# Side-chain recognition between a minibinder and an SRPBCC family protein

The target was an SRPBCC family protein from a Gammaproteobacteria bacterium.

Target sequence: MKKLDMQTTVEASPEDVWKLIGGFNTLPDWHPLVQKSDLERGGVMRRLSLLGGGSIVERLEHFSNNDRVYTYSIIDAPLPVRNFVATLKVREGKDGKGSIIEWASEFEPAAGVSESDAAKSIEEVYKSGLENLRKLFGGR

Starting sequence of the 68-residue minibinder: SEEEAERIKKRLEEYARETAKEYGMDEDFVLNLARLLLAVHPGESYEFYAENVKEMAEIQQKRAEERQ

Co-folded model of the target and the binder:
């Protein structure tokens, strides 16, 4: 079981950040890899169309506006992982200023893939998204 | 091969820096996107990756113009 936990700090309030990233269908609005998101099965699933082609299908496992968090699993993806679960969370920054955006996951490498190669793939996804959020909301 | 993949990566990173400069974008942002494309779409040609880096840059430029 490999675990990743990546964070970034932004100047915008948790409420403003959550307005953009807290919708299960809003990933295209902030993640540069994702061109389109279609909700399926009454909103329990999202189908993400990717830059360069291909898709990721993910299932929503837990969602709380009050806690500004959601958890999801990958059903199908061109990523070298299996048994994948991730959490996206927004919380107040230090001293109640700004926000901390946390993107964490647990997974195993796909058959025939090293743990480091699988982790690198997920790290690149998180780094790209979090970097874009720093640009949008003022941060480092 | 691993050697070929490294050559593609180095060439793509140079293109990403040039693209960032051309579109007035942050260099690290475009470099990280290029690396993300390599990770998500392994085994493609240099041209495949370069075209997608450019497409993303065009999308970002258009979105920036719309916000003004």
């Amino acid at each position: 079981m490999k675990k990743l936990d990546m964070q970034t700090t932004v100047e915008a309030s948790p409420e403003d950040v959550w307005k953009l990233i807290g919708g299960f269908n809003t990933l295209p609005d902030w993640h540069p890899l994702v061109q389109k998101s279609d909700l399926e099965r009454g909103g329990v699933m999202r189908r993400l169309s990717l830059l360069g082609g291909g898709s990721i299908v993910e299932r929503l496992e837990h969602f709380s506006n009050n806690d500004r968090v959601y958890t999801y699993s990958i059903i199908d993806a061109p990523l070298p992982v299996r048994n994948f679960v991730a959490t996206l969370k927004v919380r107040e920054g230090k001293d109640g200023k700004g926000s901390i955006i946390e993107w964490a996951s647990e997974f195993e490498p796909a058959a025939g893939v090293s743990e480091s190669d699988a982790a690198k793939s997920i790290e690149e996804v998180y780094k790209s998204g979090l970097e874009n959020l720093r640009k949008l909301f003022g941060g480092r | 091969s691993e050697e070929e993949a490294e050559r593609i990566k180095k060439r793509l990173e140079e293109y990403a820096r040039e693209t960032a400069k051309e579109y007035g974008m942050d260099e690290d942002f475009v470099l990280n996107l290029a690396r993300l494309l390599l990770a998500v779409h392994p085994g493609e040609s240099y041209e495949f990756y370069a075209e997608n880096v450019k497409e993303m840059a065009e999308i970002q430029q258009k979105r920036a113009e719309e916000r003004q």

All structures and effects on binding described here came from computed models of the complex, and none was measured.

## Helix 2 and the far end of helix 3

The first variant, L36H+Q60L, ranked far lower than the starting design. Binder L36, in helix 2, had packed against target L33, E124 and V125, whereas binder Q60, in helix 3, had only grazed target P32. The variant could not be placed reliably on the target, so its new contacts were unknown. A polar imidazole probably suited the hydrocarbon side chains of target L33 and V125 less well than leucine did, although Q60L may have contributed.

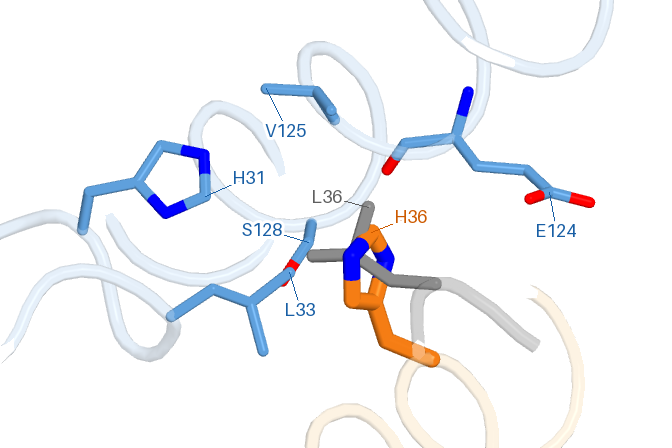
Binder substitution L36H, with the old side chain in gray, the new one in orange, and target H31, L33, E124, V125 and S128 in blue. The close-ups each come from a single predicted structure, whose polar contacts are dashed; the text counts only contacts that most of the models share.

L36Y+E55S, also made in the starting design, was predicted to destabilize the complex. Besides replacing the same leucine, it removed a helix 3 glutamate that had hydrogen-bonded to target Q35 and rested against target L51. No dependable binding geometry emerged. Tyrosine may have been too bulky for the leucine's site, and serine too short to reach target Q35.

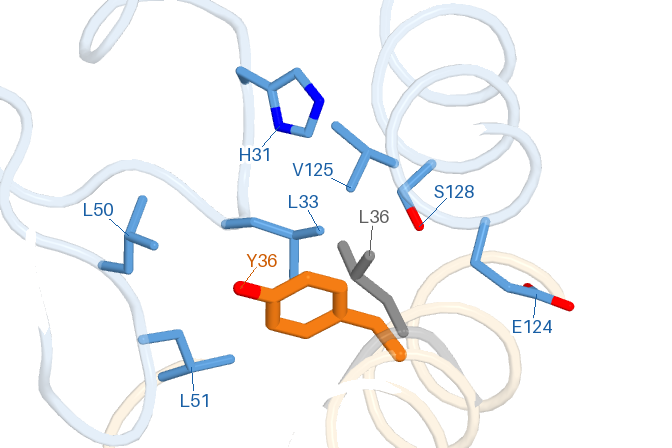
Binder substitution L36Y beside target H31, L33, L50, L51, E124, V125 and S128.

With R35Y+R63K, predicted affinity rose sharply over that of the starting design. In helix 2, binder Y35 brushed target E124 as lightly as the arginine had. In helix 3, binder K63 kept the positive charge of R63 and its hydrogen bond to the backbone of target P28. These nearly unchanged contacts did not explain the gain, and neither substitution could be credited alone. Both were carried forward in the best design so far.

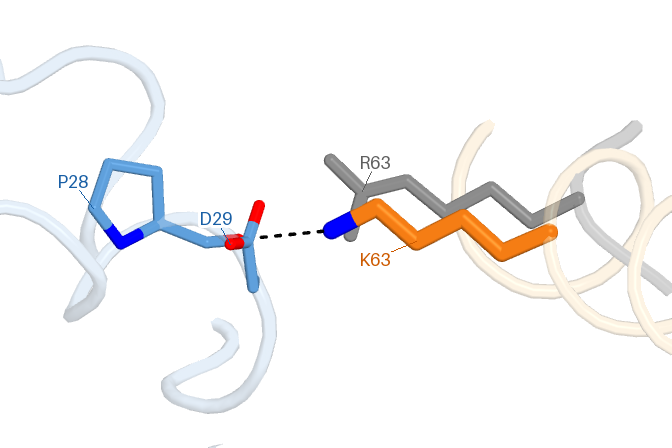
Binder substitution R63K near target P28 and D29.

Adding A39H+K63F to that design was expected to reduce affinity greatly. Binder A39, in helix 2, had made glancing contact with target S121, and binder K63 had bonded to the backbone of target P28. The variant's position on the target was uncertain. A phenylalanine side chain cannot donate that hydrogen bond, and histidine may have needed more room than the alanine's site offered.

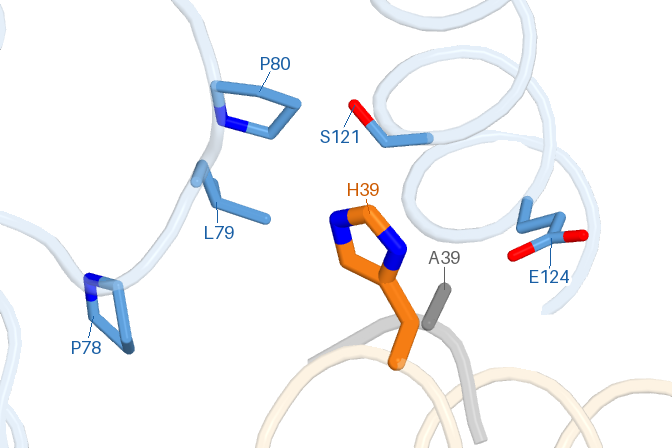
Binder substitution A39H with target P78, L79, P80, S121 and E124.

N32D+L36F ranked far lower than the best design so far. Both substitutions lay in helix 2, where N32 had leaned on target K127 and L36 on target L33, E124 and V125. The model gave no trustworthy arrangement for their replacements. Aspartate might in principle pair with target K127, but it would also bring negative charge near target E131, a hydrogen-bond partner of N32 in the starting design. Phenylalanine kept position 36 hydrophobic, so any harm there probably came from size or shape.

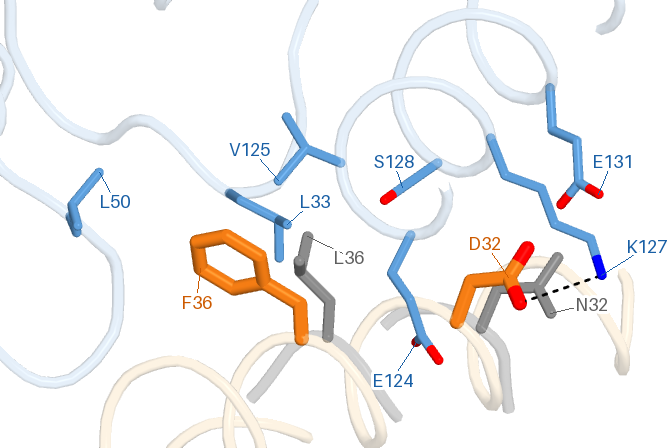
Binder substitutions N32D+L36F among target L33, L50, E124, V125, K127, S128 and E131.

## The binder's loop and the helical faces beside it

Predicted affinity fell with H41F+Q60N. Binder H41, in the loop between helices 2 and 3, had hydrogen-bonded to the backbone of target L51 and lain against target G52 and G53. F41 retained only the contact with G52. In helix 3, binder N60 packed against target P32 and bonded to its backbone, where Q60 had merely skimmed target P32 and N132.

The interface also shifted elsewhere. Binder D26 gained a salt bridge with target K135, and binder A39 gained a backbone hydrogen bond to target S121 and packing against target E124. Binder F29, N32 and L33 lost their packing against target P32, K127 and L51, respectively. The new interactions apparently did not make up for the lost packing and the missing loop bond, and neither substitution was kept.

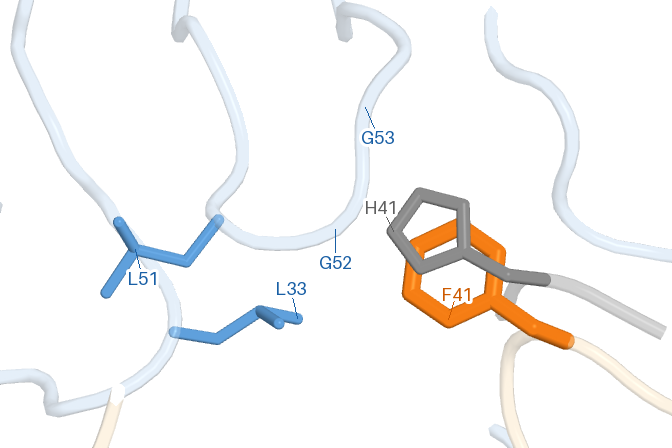
Binder substitution H41F next to target L33, L51, G52 and G53.

F29L+M56I was predicted to diminish binding severely. The ring of binder F29, in helix 2, had spread across target P32, N132 and K135, while binder M56, in helix 3, had rested on target L51. The new side chains could not be located with confidence. Both were still hydrophobic, which suggested a problem of shape: leucine offers less surface than a phenyl ring, and branched isoleucine lacks the flexible reach of methionine.

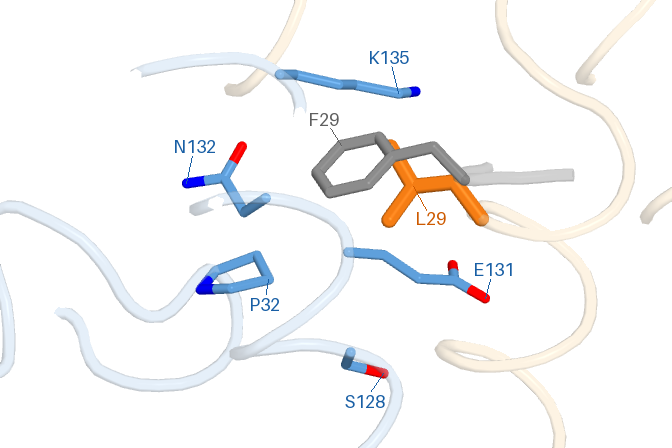
Binder substitution F29L facing target P32, S128, E131, N132 and K135.

A steep fall in predicted affinity followed L36I+L37E. These neighbors in helix 2 had covered adjoining surfaces, with L36 on target L33, E124 and V125, and L37 on target L51. No reliable complex was obtained. Placing a carboxylate against target L51 would plausibly be costly, and isoleucine, which branches closer to the backbone than leucine, may have fitted position 36 poorly.

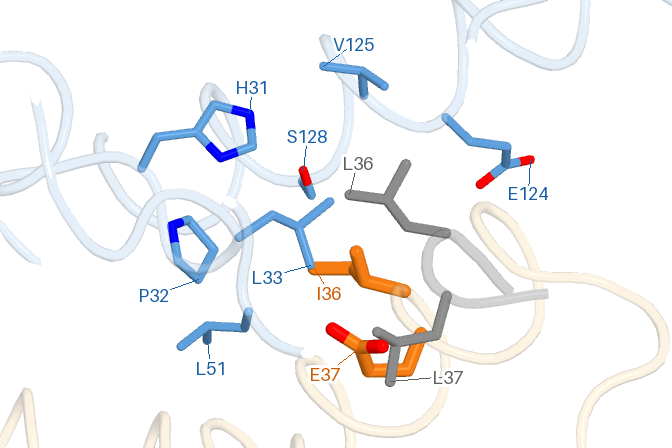
Binder substitutions L36I+L37E with target H31, P32, L33, L51, E124, V125 and S128.

The variant L36I+F48Y also ranked far lower than the best design so far. Binder F48, in helix 3, had lain against target G52, where the absence of a side chain lets a ring approach the backbone. The binding mode was unresolved, so the effect of the added hydroxyl could not be seen. The recurrence of L36I cast suspicion on that substitution without isolating it.

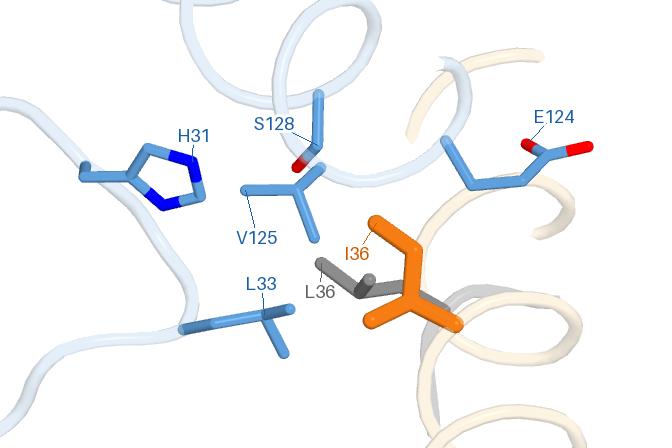
Binder substitution L36I beside target H31, L33, E124, V125 and S128.

L36A+F48L was predicted to destabilize the complex strongly. Binder A36 only brushed target L33, E124 and S128, in place of the leucine's close packing. Binder L48 made no consistent contact with the target, whereas the phenyl ring had covered target G52. Elsewhere, binder L37 gained packing against target L33 and binder M56 against target P32, but binder K63 lost its bond to the backbone of target P28. The smaller side chains seemed to leave gaps that these adjustments could not offset.

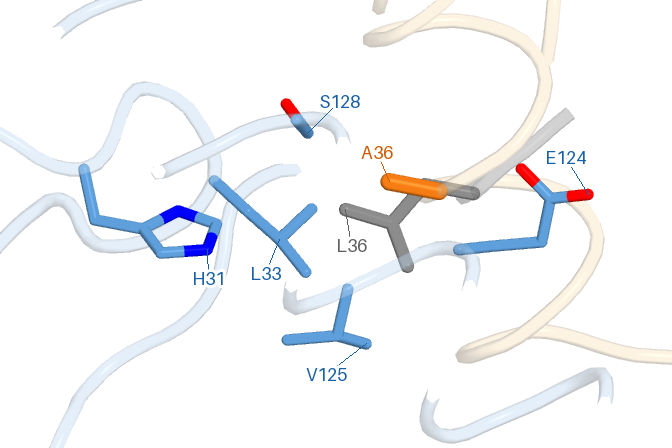
Binder substitution L36A opposite target H31, L33, E124, V125 and S128.

## Along helix 2

For F29V+R67T, the expected result was a large reduction in affinity. Binder R67, near the end of helix 3, had been in marginal contact with target L136, while binder F29 had packed against target P32, N132 and K135. The variant had no well-defined placement. Loss of the ring was the likelier cause, consistent with the earlier variant containing F29L, though both carried a second substitution.

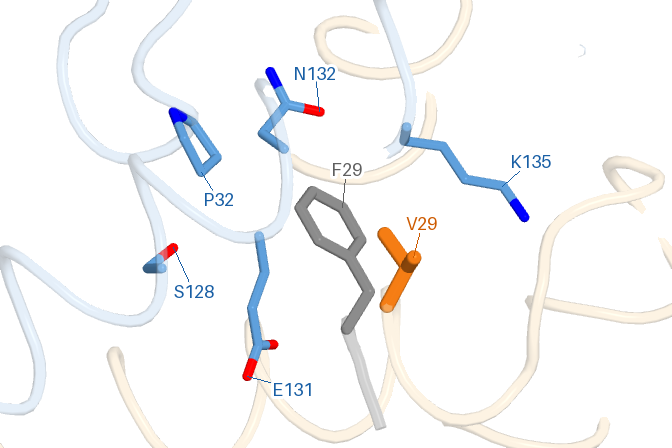
Binder substitution F29V near target P32, S128, E131, N132 and K135.

Predicted affinity dropped far below that of the best design so far with L36Y+M56W. Large rings replaced both the leucine that had met target L33, E124 and V125 and the methionine that had met target L51. Their contacts could not be established, but either rigid ring might have held the helices away from a surface that aliphatic side chains had fitted.

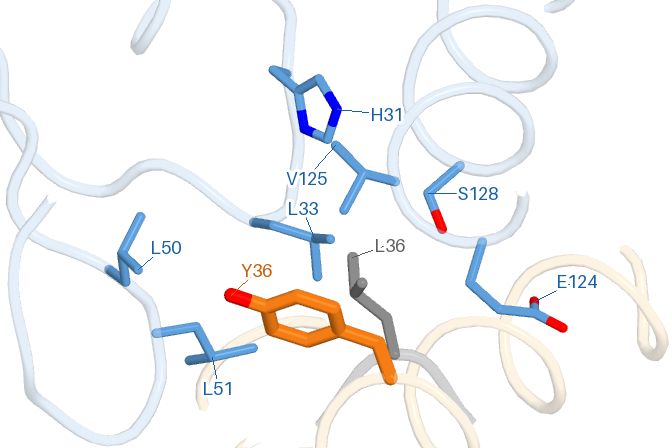
Binder substitution L36Y with target H31, L33, L50, L51, E124, V125 and S128.

Y35I+L36V was predicted to diminish binding greatly. Binder Y35 had only a slight contact with target E124, against which binder L36 packed more fully, and the variant yielded no credible docking geometry. Valine may have been too short to span target L33 and V125. Both new residues were also beta-branched, a shape that helices tend to disfavor, so helix 2 itself may have suffered.

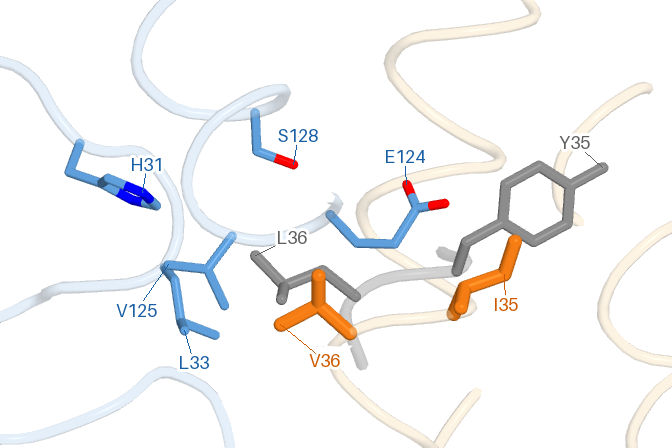
Binder substitutions Y35I+L36V alongside target H31, L33, E124, V125 and S128.

Combining L33M+L36Y gave a variant that ranked much lower than the best design so far. The binder's own L33, about one helical turn from L36, had packed against target P32 and L51. The model left the new contacts in doubt. If tyrosine crowded position 36, as the other variants containing it suggested, a more flexible methionine nearby did not compensate.

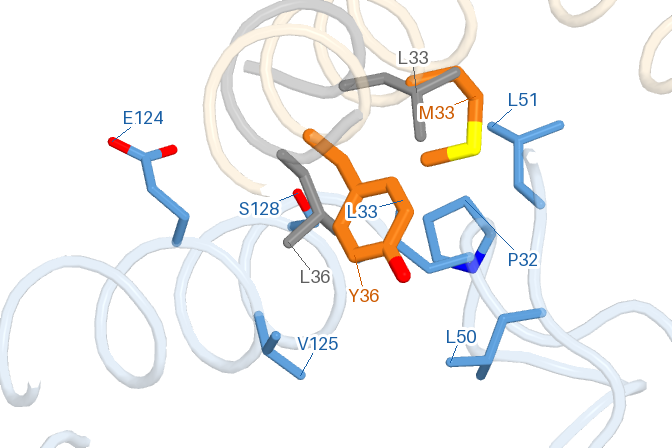
Binder substitutions L33M+L36Y among target P32, L33, L50, L51, E124, V125 and S128.

N32Y+V40F was expected to reduce affinity sharply. Binder N32 had lain against target K127, and binder V40, at the end of helix 2, had loosely touched target L33, L50, P78 and L79. Such hydrophobic surroundings can reward a larger side chain, but this variant found no convincing fit. The space may have been too small for phenylalanine, or tyrosine may have been awkward at position 32.

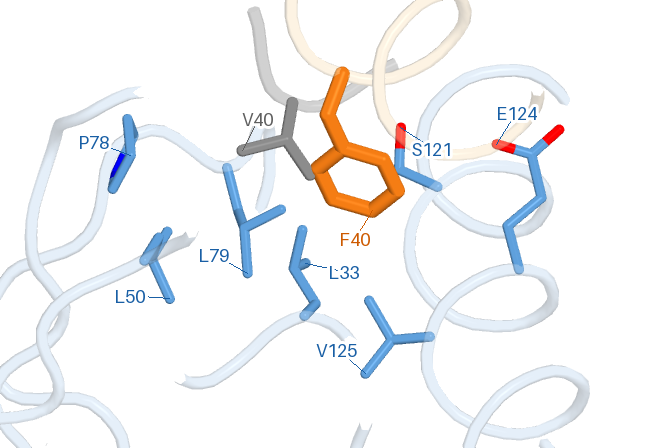
Binder substitution V40F with target L33, L50, P78, L79, S121, E124 and V125.

## Around the target's glycine-rich segment

L33F+H41Y was predicted to boost binding greatly over the design carrying R35Y+R63K. Binder F33 kept the leucine's contacts with target P32 and L51 and also reached target L33. In the loop, binder Y41 preserved the hydrogen bond to the backbone of target L51 and added one to the backbone of target G54. It packed against target L51, G52 and G54, where histidine had covered G52 and G53. Binder L37 and N52 no longer packed against target L51.

The larger ring at position 33 probably covered the hydrophobic patch more fully. At position 41, tyrosine shared with histidine a ring bearing a hydrogen-bonding group, which the phenylalanine tried earlier lacked, and that combination seemed suited to exposed backbone. The two contributions could not be separated, and both substitutions joined the best design so far.

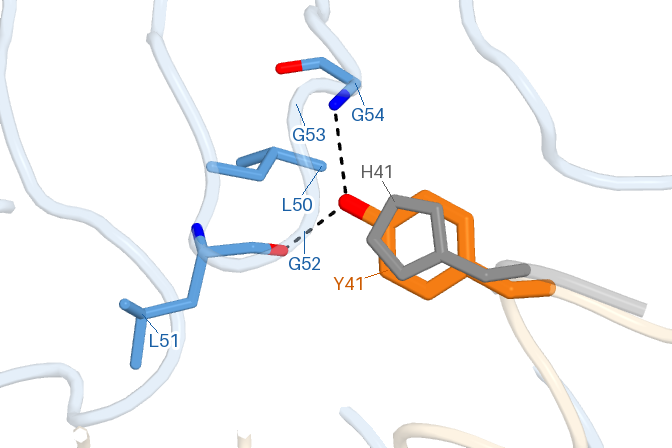
Binder substitution H41Y against target L50, L51, G52, G53 and G54.

In this new background, L36E+F48L ranked far lower. Binder L36 had still packed against target L33, E124 and V125, and binder F48 against target G52. The variant's own placement was unreliable. Glutamate would bring a charge to a largely hydrophobic site beside the like-charged target E124, and L48 had already failed to hold a contact in an earlier variant. Neither substitution was retained.

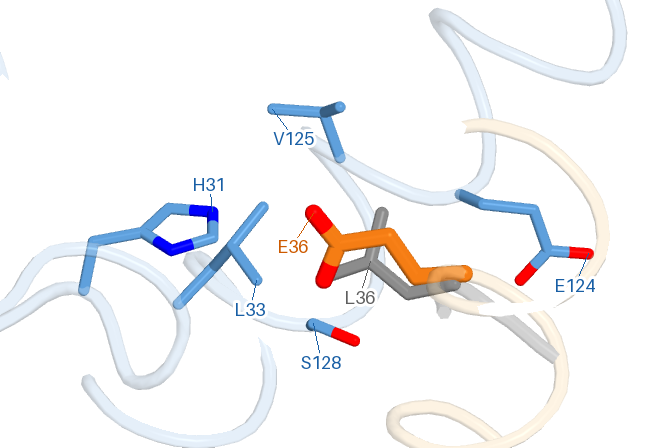
Binder substitution L36E, with the variant superimposed on the earlier design's pose, near target H31, L33, E124, V125 and S128.

## The interface as a whole

The best design overall carried L33F+R35Y+H41Y+R63K. It ranked far higher than the starting design, and its interface was modelled with confidence.

Final sequence: SEEEAERIKKRLEEYARETAKEYGMDEDFVLNFAYLLLAVYPGESYEFYAENVKEMAEIQQKKAEERQ

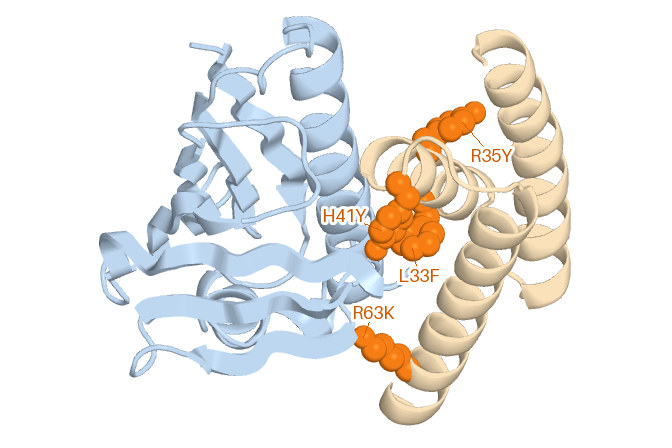
The whole final complex, with the target in pale blue, the binder in pale orange and the side chains that differ from the start as orange spheres.

The predictions favored a closely fitted hydrophobic face over target P32, L33, L51 and V125, although every variant paired two substitutions and single-position preferences remained inferences. On binder helix 2, that meant phenylalanine at 29 and 33 and leucine at 36. Every variant that replaced L36 ranked lower, whether the replacement was smaller, beta-branched, aromatic or charged. On binder helix 3, F48 covered target G52, while E55, M56 and I59 gathered around target L51.

Around that face, the predictions favored side chains able to form hydrogen bonds, mostly to the target's backbone: binder Y41 to target L51 and G54, binder N52 to target G52, and binder K63 to target P28. Binder N32 bonded to target E131, and Y35 was retained without a clear role. The changes to avoid, on these predictions, were smaller side chains at binder 29 and 48, added bulk at 39, 40 and 56, acidic residues at 32, 36 and 37, and side chains unable to hydrogen-bond at 41 and 63.